# Editing a nanobody against a DUF1027 domain

A glutamate in a loop just past the target's first strand stands out at this site, because all three CDRs of the starting nanobody reach it. The target is a DUF1027 domain-containing protein from the Terrabacteria group, and the sequence may cover just one domain. All structures here are models, and the effects on binding are predictions drawn from them rather than measurements.

Target sequence: MIIETEVGSFEIVKNYRDAFDITKFVERYVDVAFDRYTYIVGDMASDILRLRGFSQDPKGVNGYKKIPDYINESCNHNCPFYVLKRIKKEQVKV

Starting nanobody: QVQLQESGGGLVQAGGSLRLSCAASGNRLSRFANGWYRQAPGKERELVAGIRRKGETNYADSVKGRFTISRDNAKNTVYLQMNSLKPEDTAVYYCAVTVLLRSSSGEPLNYWGQGTQVTVSS

Folding the sequences together gives this model.
């Protein structure tokens, strides 16, 4: 599913246990923290939405290949989570 | 939970002015696109004015130069200044917060106020 929001256009790559809430996502989004990242992971590990950015560079400290390890460490007891991939605006077909 | 309350509607003579207000709770309006819509009897709801998160505005052709949208982030309130009112502007005016602008599989997602009546007499 592809969405356009005030903070960017995204593909919802994963939405485990229907975790994605667009209103809360946009409320928590901070431009300087997330604009540089291609991937954004949201999780509900402590019943509060937490956002984390991951880059398209797989070898970096914040590389997207770290997402599974992040989820395993942060999402104890099968917590709801989602993964968004930032896309270019012209890729959103209406 | 987002809640929107419009105020400032009423009866006004043609050529007059009104200022609508939309106070929001449960969200920060500055994080979203905001808009004013109107619906006259027997017609579909139409966008009148919009303001983007970063402040860019847009207007329906029928109101350009007469209506101005603005936002006061400290008061969490969006305004519609309506000048040079015409009988054709008679409608229920709705404040909206847009959380989903577009999607590949669904309609835009808006939160709506209850509406405020504007009646312009000739």
């Amino acid at each position: 599913m592809i969405i356009e929001t005030e903070v960017g256009s995204f593909e919802i790559v994963k939405n485990y246990r229907d975790a994605f809430d667009i209103t809360k996502f946009v409320e928590r989004y901070v431009d300087v923290a997330f604009d540089r990242y291609t991937y954004i992971v949201g999780d509900m590990a402590s019943d509060i939405l937490r956002l984390r950015g991951f880059s398209q560079d797989p070898k970096g400290v914040n590389g997207y290949k770290k997402i599974p390890d992040y989820i395993n460490e942060s999402c104890n007891h099968n917590c709801p989570f989602y993964v968004l991939k930032r896309i270019k605006k012209e890729q959103v077909k209406v | 939970q987002v809640q929107l309350q419009e105020s400032g509607g009423g009866l006004v003579q043609a050529g007059g002015s009104l200022r609508l207000s939309c106070a929001a709770s449960g969200n920060r309006l500055s994080r979203f696109a905001n808009g004013w819509y109107r619906q006259a009897p027997g017609k579909e709801r139409e966008l009148v004015a919009g303001i983007r998160r970063k402040g860019e505005t847009n207007y329906a052709d029928s109101v350009k130069g007469r209506f101005t949208i603005s936002r006061d982030n400290a008061k969490n309130t969006v305004y519609l200044q309506m000048n040079s009112l015409k009988p054709e502007d008679t409608a229920v005016y709705y404040c909206a917060v847009t959380v989903l602008l577009r999607s590949s599989s669904g309609e835009p997602l808006n939160y709506w106020g209850q509406g405020t009546q504007v009646t312009v007499s000739s």

Numbering is sequential along each chain, without an antibody scheme. That glutamate is target Glu6. The nanobody's CDR3 pairs with the strand before it, Ile2 to Thr5, while CDR1 lies against a helix carrying target Thr23, Val26 and Glu27. Every edit is on the nanobody, and each candidate is compared with the parent sequence, meaning the best design so far.

## Phe32→Ile

Phe32→Ile in CDR1 is predicted to bind more weakly. The parent's ring rests on target Thr23, Val26 and Glu27, whereas the isoleucine candidate has no dependable pose. Isoleucine is hydrophobic too, but its shorter, branched shape probably covers this helix face less well.

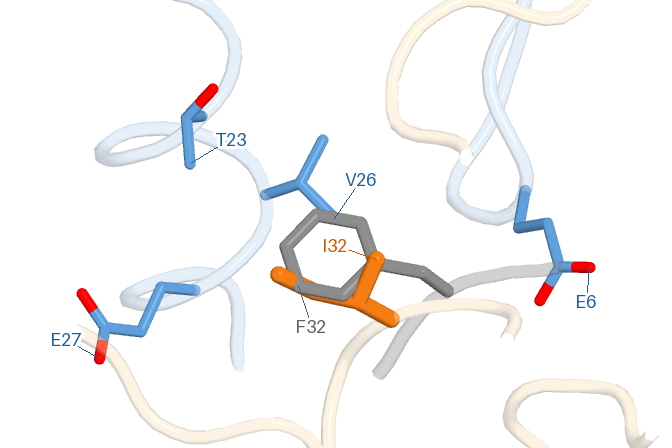
Phe32→Ile near target Thr23, Val26 and Glu27, with the old side chain gray, the new one orange and target residues blue. The close-ups each come from a single predicted structure, whose polar contacts are dashed; the description keeps to bonds found in a majority of the models.

## Phe32→Val and Ser104→Thr

Combining Phe32→Val in CDR1 with Ser104→Thr in CDR3 gives a far poorer predicted binder, with no reliable placement. Valine removes the ring from the target helix. Threonine adds a methyl where serine hydrogen-bonds to the backbone of target Ile2. Either could be responsible, and this candidate cannot separate them.

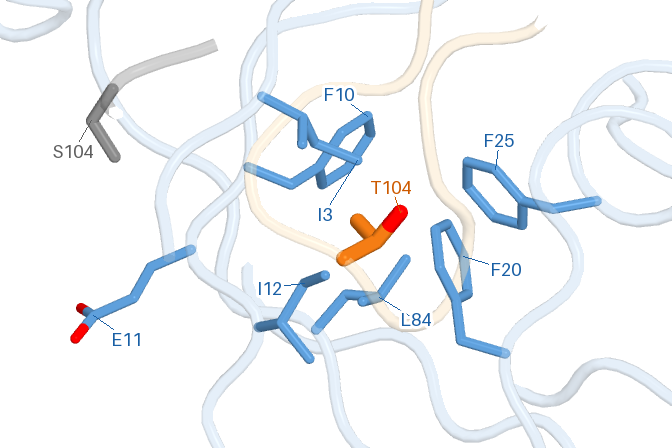
Ser104→Thr laid onto the parent's pose, with target residues including Ile3, Phe10 and Ile12.

## Arg102→Val

With Arg102→Val in CDR3, the modelled interaction gets much weaker. Arginine pairs its backbone with target Glu4, forms a salt bridge to the same residue and lies against target Val94. Valine has neither the charge nor the reach, which may be why no convincing pose emerges.

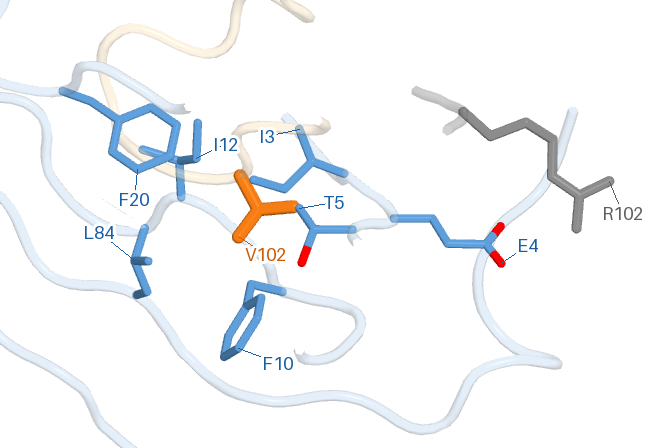
Arg102→Val laid onto the parent's pose, with target residues including Ile3, Glu4 and Thr5.

## Ser104→Leu

Ser104→Leu, now the only edit, is predicted to bind far more weakly. Serine meets the backbone of target Ile2 through both its main chain and its hydroxyl. Leucine gives up the hydroxyl and adds bulk, plausibly disturbing this end of the strand pairing, and the model cannot place the candidate with confidence.

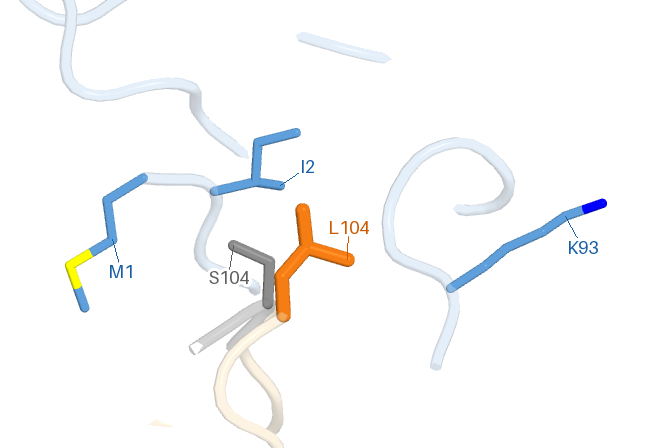
Ser104→Leu beside target Met1, Ile2 and Lys93.

## Arg53→Lys and Arg102→Leu

Arg53→Lys in CDR2 together with Arg102→Leu in CDR3 makes a much poorer predicted binder. In the parent, Arg53 hydrogen-bonds to target Glu6 and forms a salt bridge with target Asp31. Lysine keeps the charge there, while leucine at 102 cannot pair with the charge of target Glu4. The pose is uncertain, and the loss belongs to the two edits jointly.

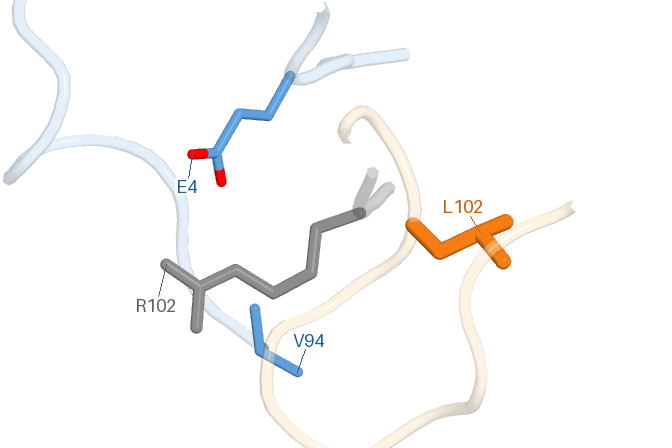
Arg102→Leu laid onto the parent's pose, near target Glu4 and Val94.

## Val99→Pro

Val99→Pro in CDR3 is predicted to bind more tightly, and it enters the parent sequence. Proline sits against target Ile22 and Thr23 just as valine does. Elsewhere, nanobody Asn27 gains a hydrogen bond to target Glu27 and Tyr111 settles against target Thr23, though Leu100 loses contact with target Ile22. Proline restricts backbone rotation, so it may hold the loop in a shape that suits the site.

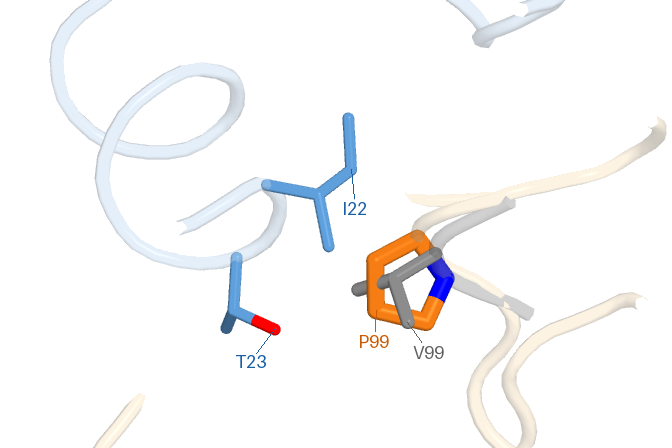
Val99→Pro beside target Ile22 and Thr23.

## Ser104→Val

The modelled interaction gets far weaker with Ser104→Val in CDR3. In this parent, serine both hydrogen-bonds to target Ile2 and nestles against it, but the valine candidate has no trustworthy pose. Valine is smaller than leucine and still costly, suggesting that the position needs a hydroxyl, very little bulk, or both.

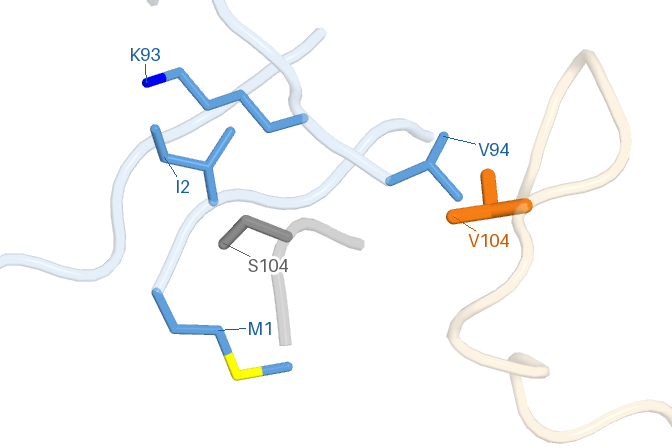
Ser104→Val laid onto the parent's pose, near target Met1, Ile2, Lys93 and Val94.

## Arg28→Ile and Phe32→His

Two CDR1 edits, Arg28→Ile and Phe32→His, yield a poorer predicted binder. The backbone hydrogen bond from position 28 to target Glu27 disappears, and isoleucine only grazes the helix. Histidine still covers target Thr23 and Val26 but no longer Glu27.

Nanobody Arg102 gains packing on target Glu4, while the newly gained Asn27 and Tyr111 contacts are lost. The grip on the helix seems to loosen, although neither edit can be singled out.

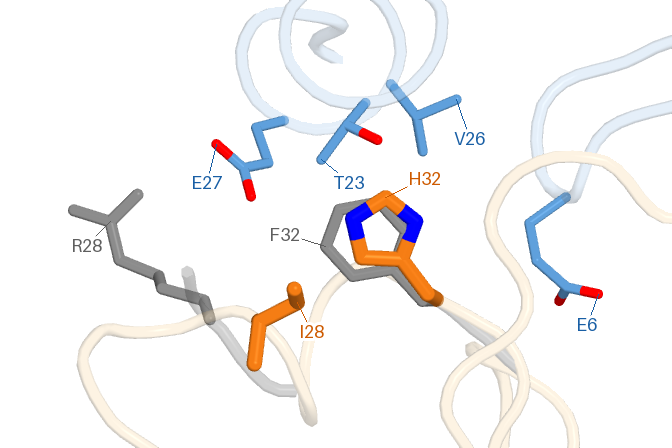
Arg28→Ile and Phe32→His near target Glu6, Thr23, Val26 and Glu27.

## Asn27→Ser and Arg31→Tyr

Asn27→Ser with Arg31→Tyr, both in CDR1, gives a better predicted binder, and both edits are carried forward. Serine preserves the hydrogen bond to target Glu27. Arg31 only brushes the target in this parent, whereas tyrosine lies against Glu27, offering a flat surface to its side chain. That may outweigh the lost contact between nanobody Pro99 and target Ile22, but the credit goes to the pair.

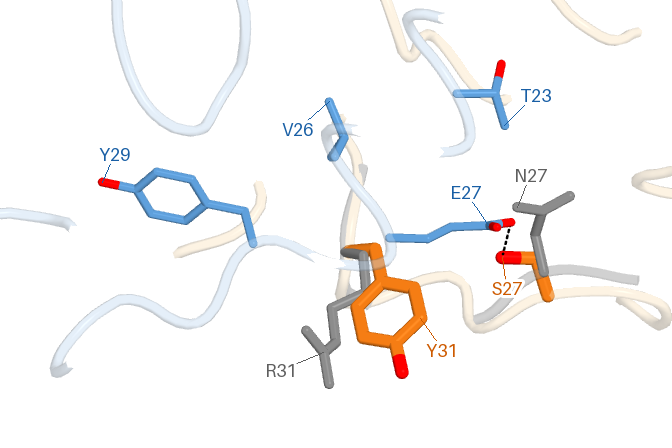
Asn27→Ser and Arg31→Tyr near target Thr23, Val26, Glu27 and Tyr29.

## Leu100→Trp

Leu100→Trp in CDR3 is predicted to bind much more weakly. In the current parent, leucine touches both target Ile3 and Ile22, bridging strand and helix. Tryptophan leaves the pose unresolved, probably because its large, rigid rings do not fit where leucine does.

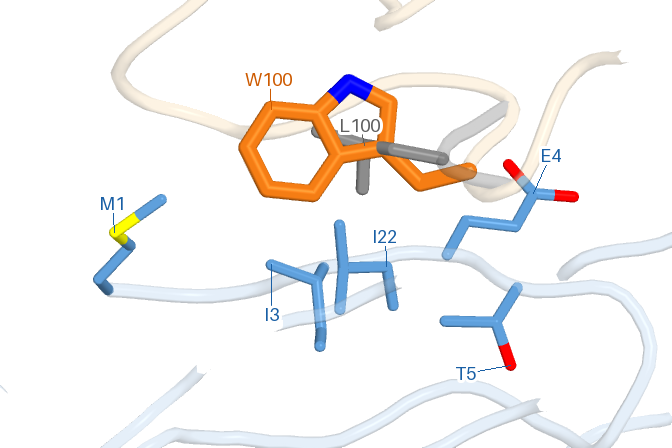
Leu100→Trp among target residues including Ile3, Thr5 and Ile22.

## Ser103→Thr

Ser103→Thr in CDR3 makes the modelled interaction weaker. Serine only skims target Met1, Ile2 and Ile3, and threonine likewise skims Ile2 and Ile3. These marginal contacts do not explain the loss.

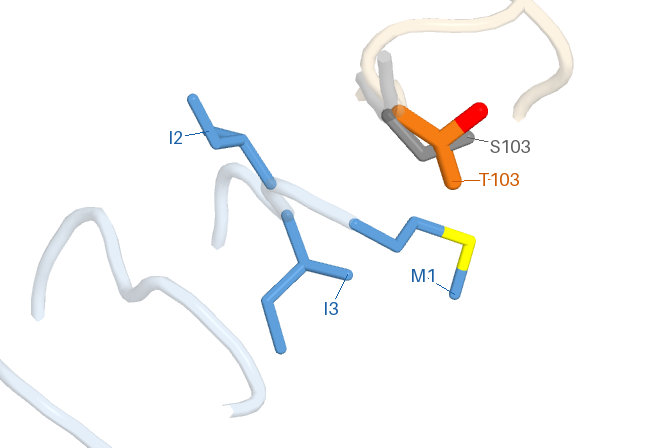
Ser103→Thr near target Met1, Ile2 and Ile3.

## Ala33→Phe

The Ala33→Phe candidate, edited in CDR1, is predicted to bind more tightly and becomes the parent sequence. Both side chains contact target Glu6, but a ring offers much more surface than a methyl. Nanobody Leu101 also regains packing on Glu6. A likely explanation is a snugger fit around the glutamate's carbon chain, while nanobody Arg52 pairs with its charged tip.

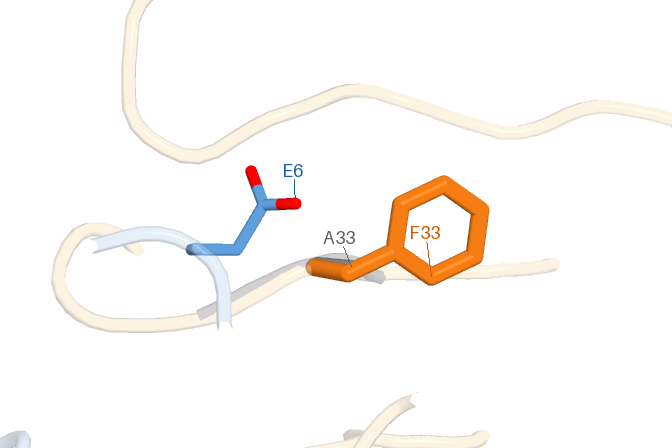
Ala33→Phe beside target Glu6.

## Leu101→Arg

Leu101→Arg in CDR3 produces a far poorer predicted binder. Leucine pairs its backbone with target Glu4 and lies along Glu4, Thr5 and Glu6. Arginine might seem suited to those acidic neighbors, yet no credible pose results. The position appears to need nonpolar packing more than an opposite charge.

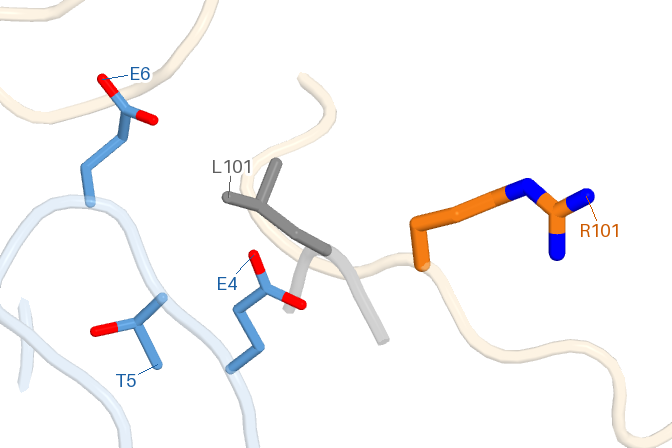
Leu101→Arg laid onto the parent's pose, near target Glu4, Thr5 and Glu6.

## Leu101→Ser

With Leu101→Ser at the same CDR3 position, the modelled interaction again gets much weaker. The pose is too uncertain to read new contacts from. Serine is too short to cover target Glu4 through Glu6, so excess length cannot explain both results. Losing leucine's hydrophobic surface fits both.

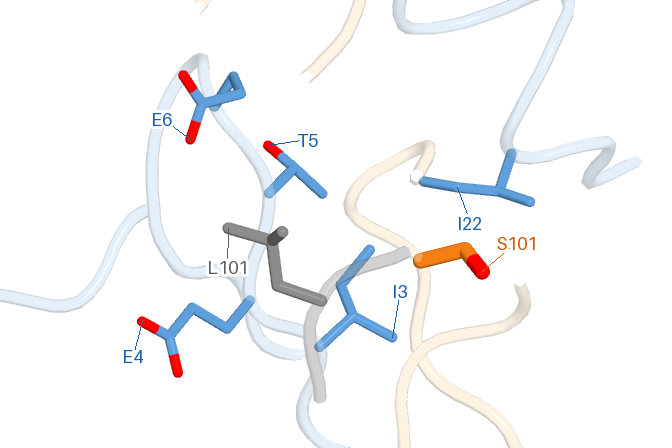
Leu101→Ser laid onto the parent's pose, with target residues including Glu4, Thr5 and Glu6.

## Arg102→Gln

Arg102→Gln in CDR3 is predicted to bind far more weakly. Arginine holds target Glu4 through backbone pairing, packing and a salt bridge, but glutamine keeps no consistent target contact. The nanobody shifts, and its Leu100 leaves target Ile22. Glutamine is polar and fairly long, so the missing positive charge, also absent from valine and leucine, is the likeliest cause.

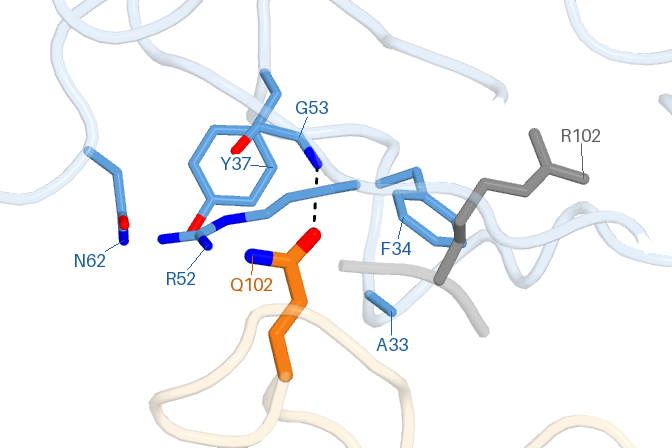
Arg102→Gln with the parent laid onto the new pose, showing target residues including Phe34, Tyr37 and Arg52.

## Tyr31→Lys

Tyr31→Lys in CDR1 is a much poorer predicted binder than its parent. Tyrosine rests against target Glu27, while the lysine candidate finds no well-defined pose. Since the earlier arginine hardly engages Glu27 either, ring packing seems more useful here than a flexible positive side chain.

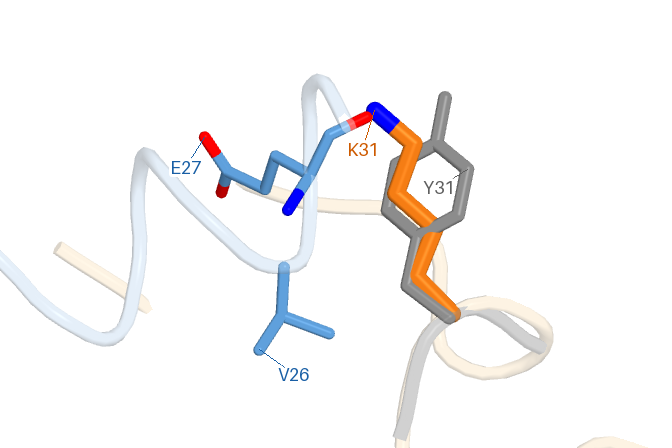
Tyr31→Lys laid onto the parent's pose, near target Val26 and Glu27.

## Arg53→Lys

On its own, Arg53→Lys in CDR2 makes the modelled interaction weaker. Lysine retains the backbone hydrogen bond to target Glu6, the packing on Glu6 and Val7, and the salt bridge with Asp31. It loses the hydrogen bonds that arginine makes in this parent to the backbone of target Val26 and Tyr29. Arginine's broad guanidinium group can reach several acceptors at once, so charge alone is apparently not enough.

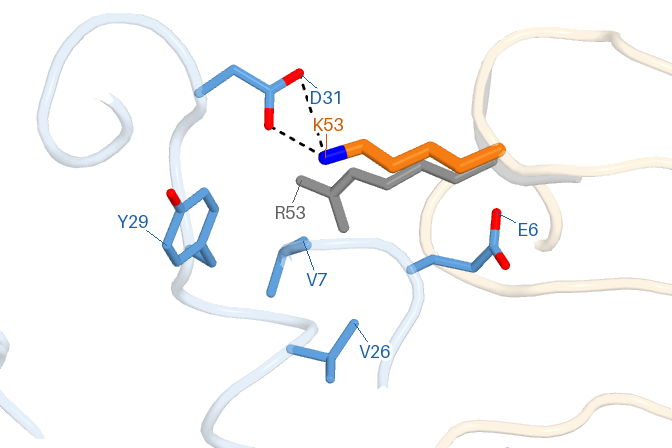
Arg53→Lys among target Glu6, Val7, Val26, Tyr29 and Asp31.

## The resulting design

The best design carries Asn27→Ser, Arg31→Tyr, Ala33→Phe and Val99→Pro. It is predicted to bind far more tightly than the starting nanobody, and its interface is modelled with confidence.

Final nanobody: QVQLQESGGGLVQAGGSLRLSCAASGSRLSYFFNGWYRQAPGKERELVAGIRRKGETNYADSVKGRFTISRDNAKNTVYLQMNSLKPEDTAVYYCAVTPLLRSSSGEPLNYWGQGTQVTVSS

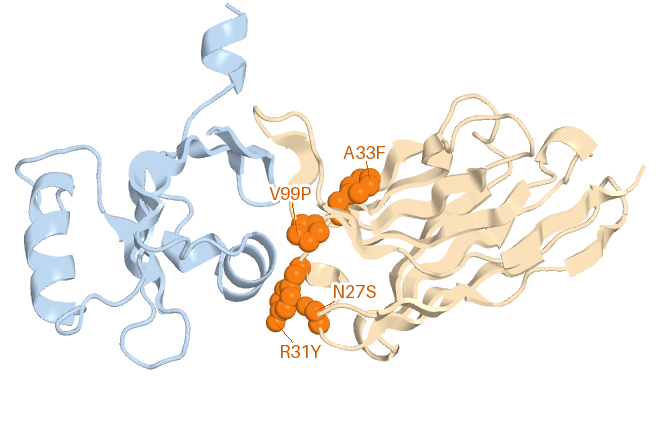
The whole final complex, with the target pale blue, the nanobody pale orange and side chains that differ from the start as orange spheres.

## What this target wants from a binder

Along the target's first strand, the predictions favor CDR3 backbone pairing supported by specific side chains. Nanobody Leu100 supplies a medium-sized hydrophobe between target Ile3 and Ile22, Leu101 covers Glu4 through Glu6, Arg102 pairs with Glu4, and Ser104 offers a small hydroxyl group to the Ile2 backbone. Proline is preferred to valine at 99, and serine to threonine at 103.

Around target Glu6, the models favor a ring at nanobody position 33 and arginine at 53, which also reaches target Asp31 and the nearby backbone. Nanobody Arg52 forms a salt bridge with Glu6 but is untested. On the target helix, the favored arrangement is nanobody Phe32 across Thr23, Val26 and Glu27, with Tyr31 against Glu27. Nanobody Ser27 and Tyr111 add hydrogen bonds to target Glu27 and Thr23, respectively.

The predictions argue against extra bulk at nanobody position 100, polar replacements at 101, neutral ones at 102, hydrophobic ones at 104 and loss of the phenyl ring at 32. They also discourage adding positive charge simply because a glutamate is close: at 31 and 101, the preferred side chains pack against the glutamates instead.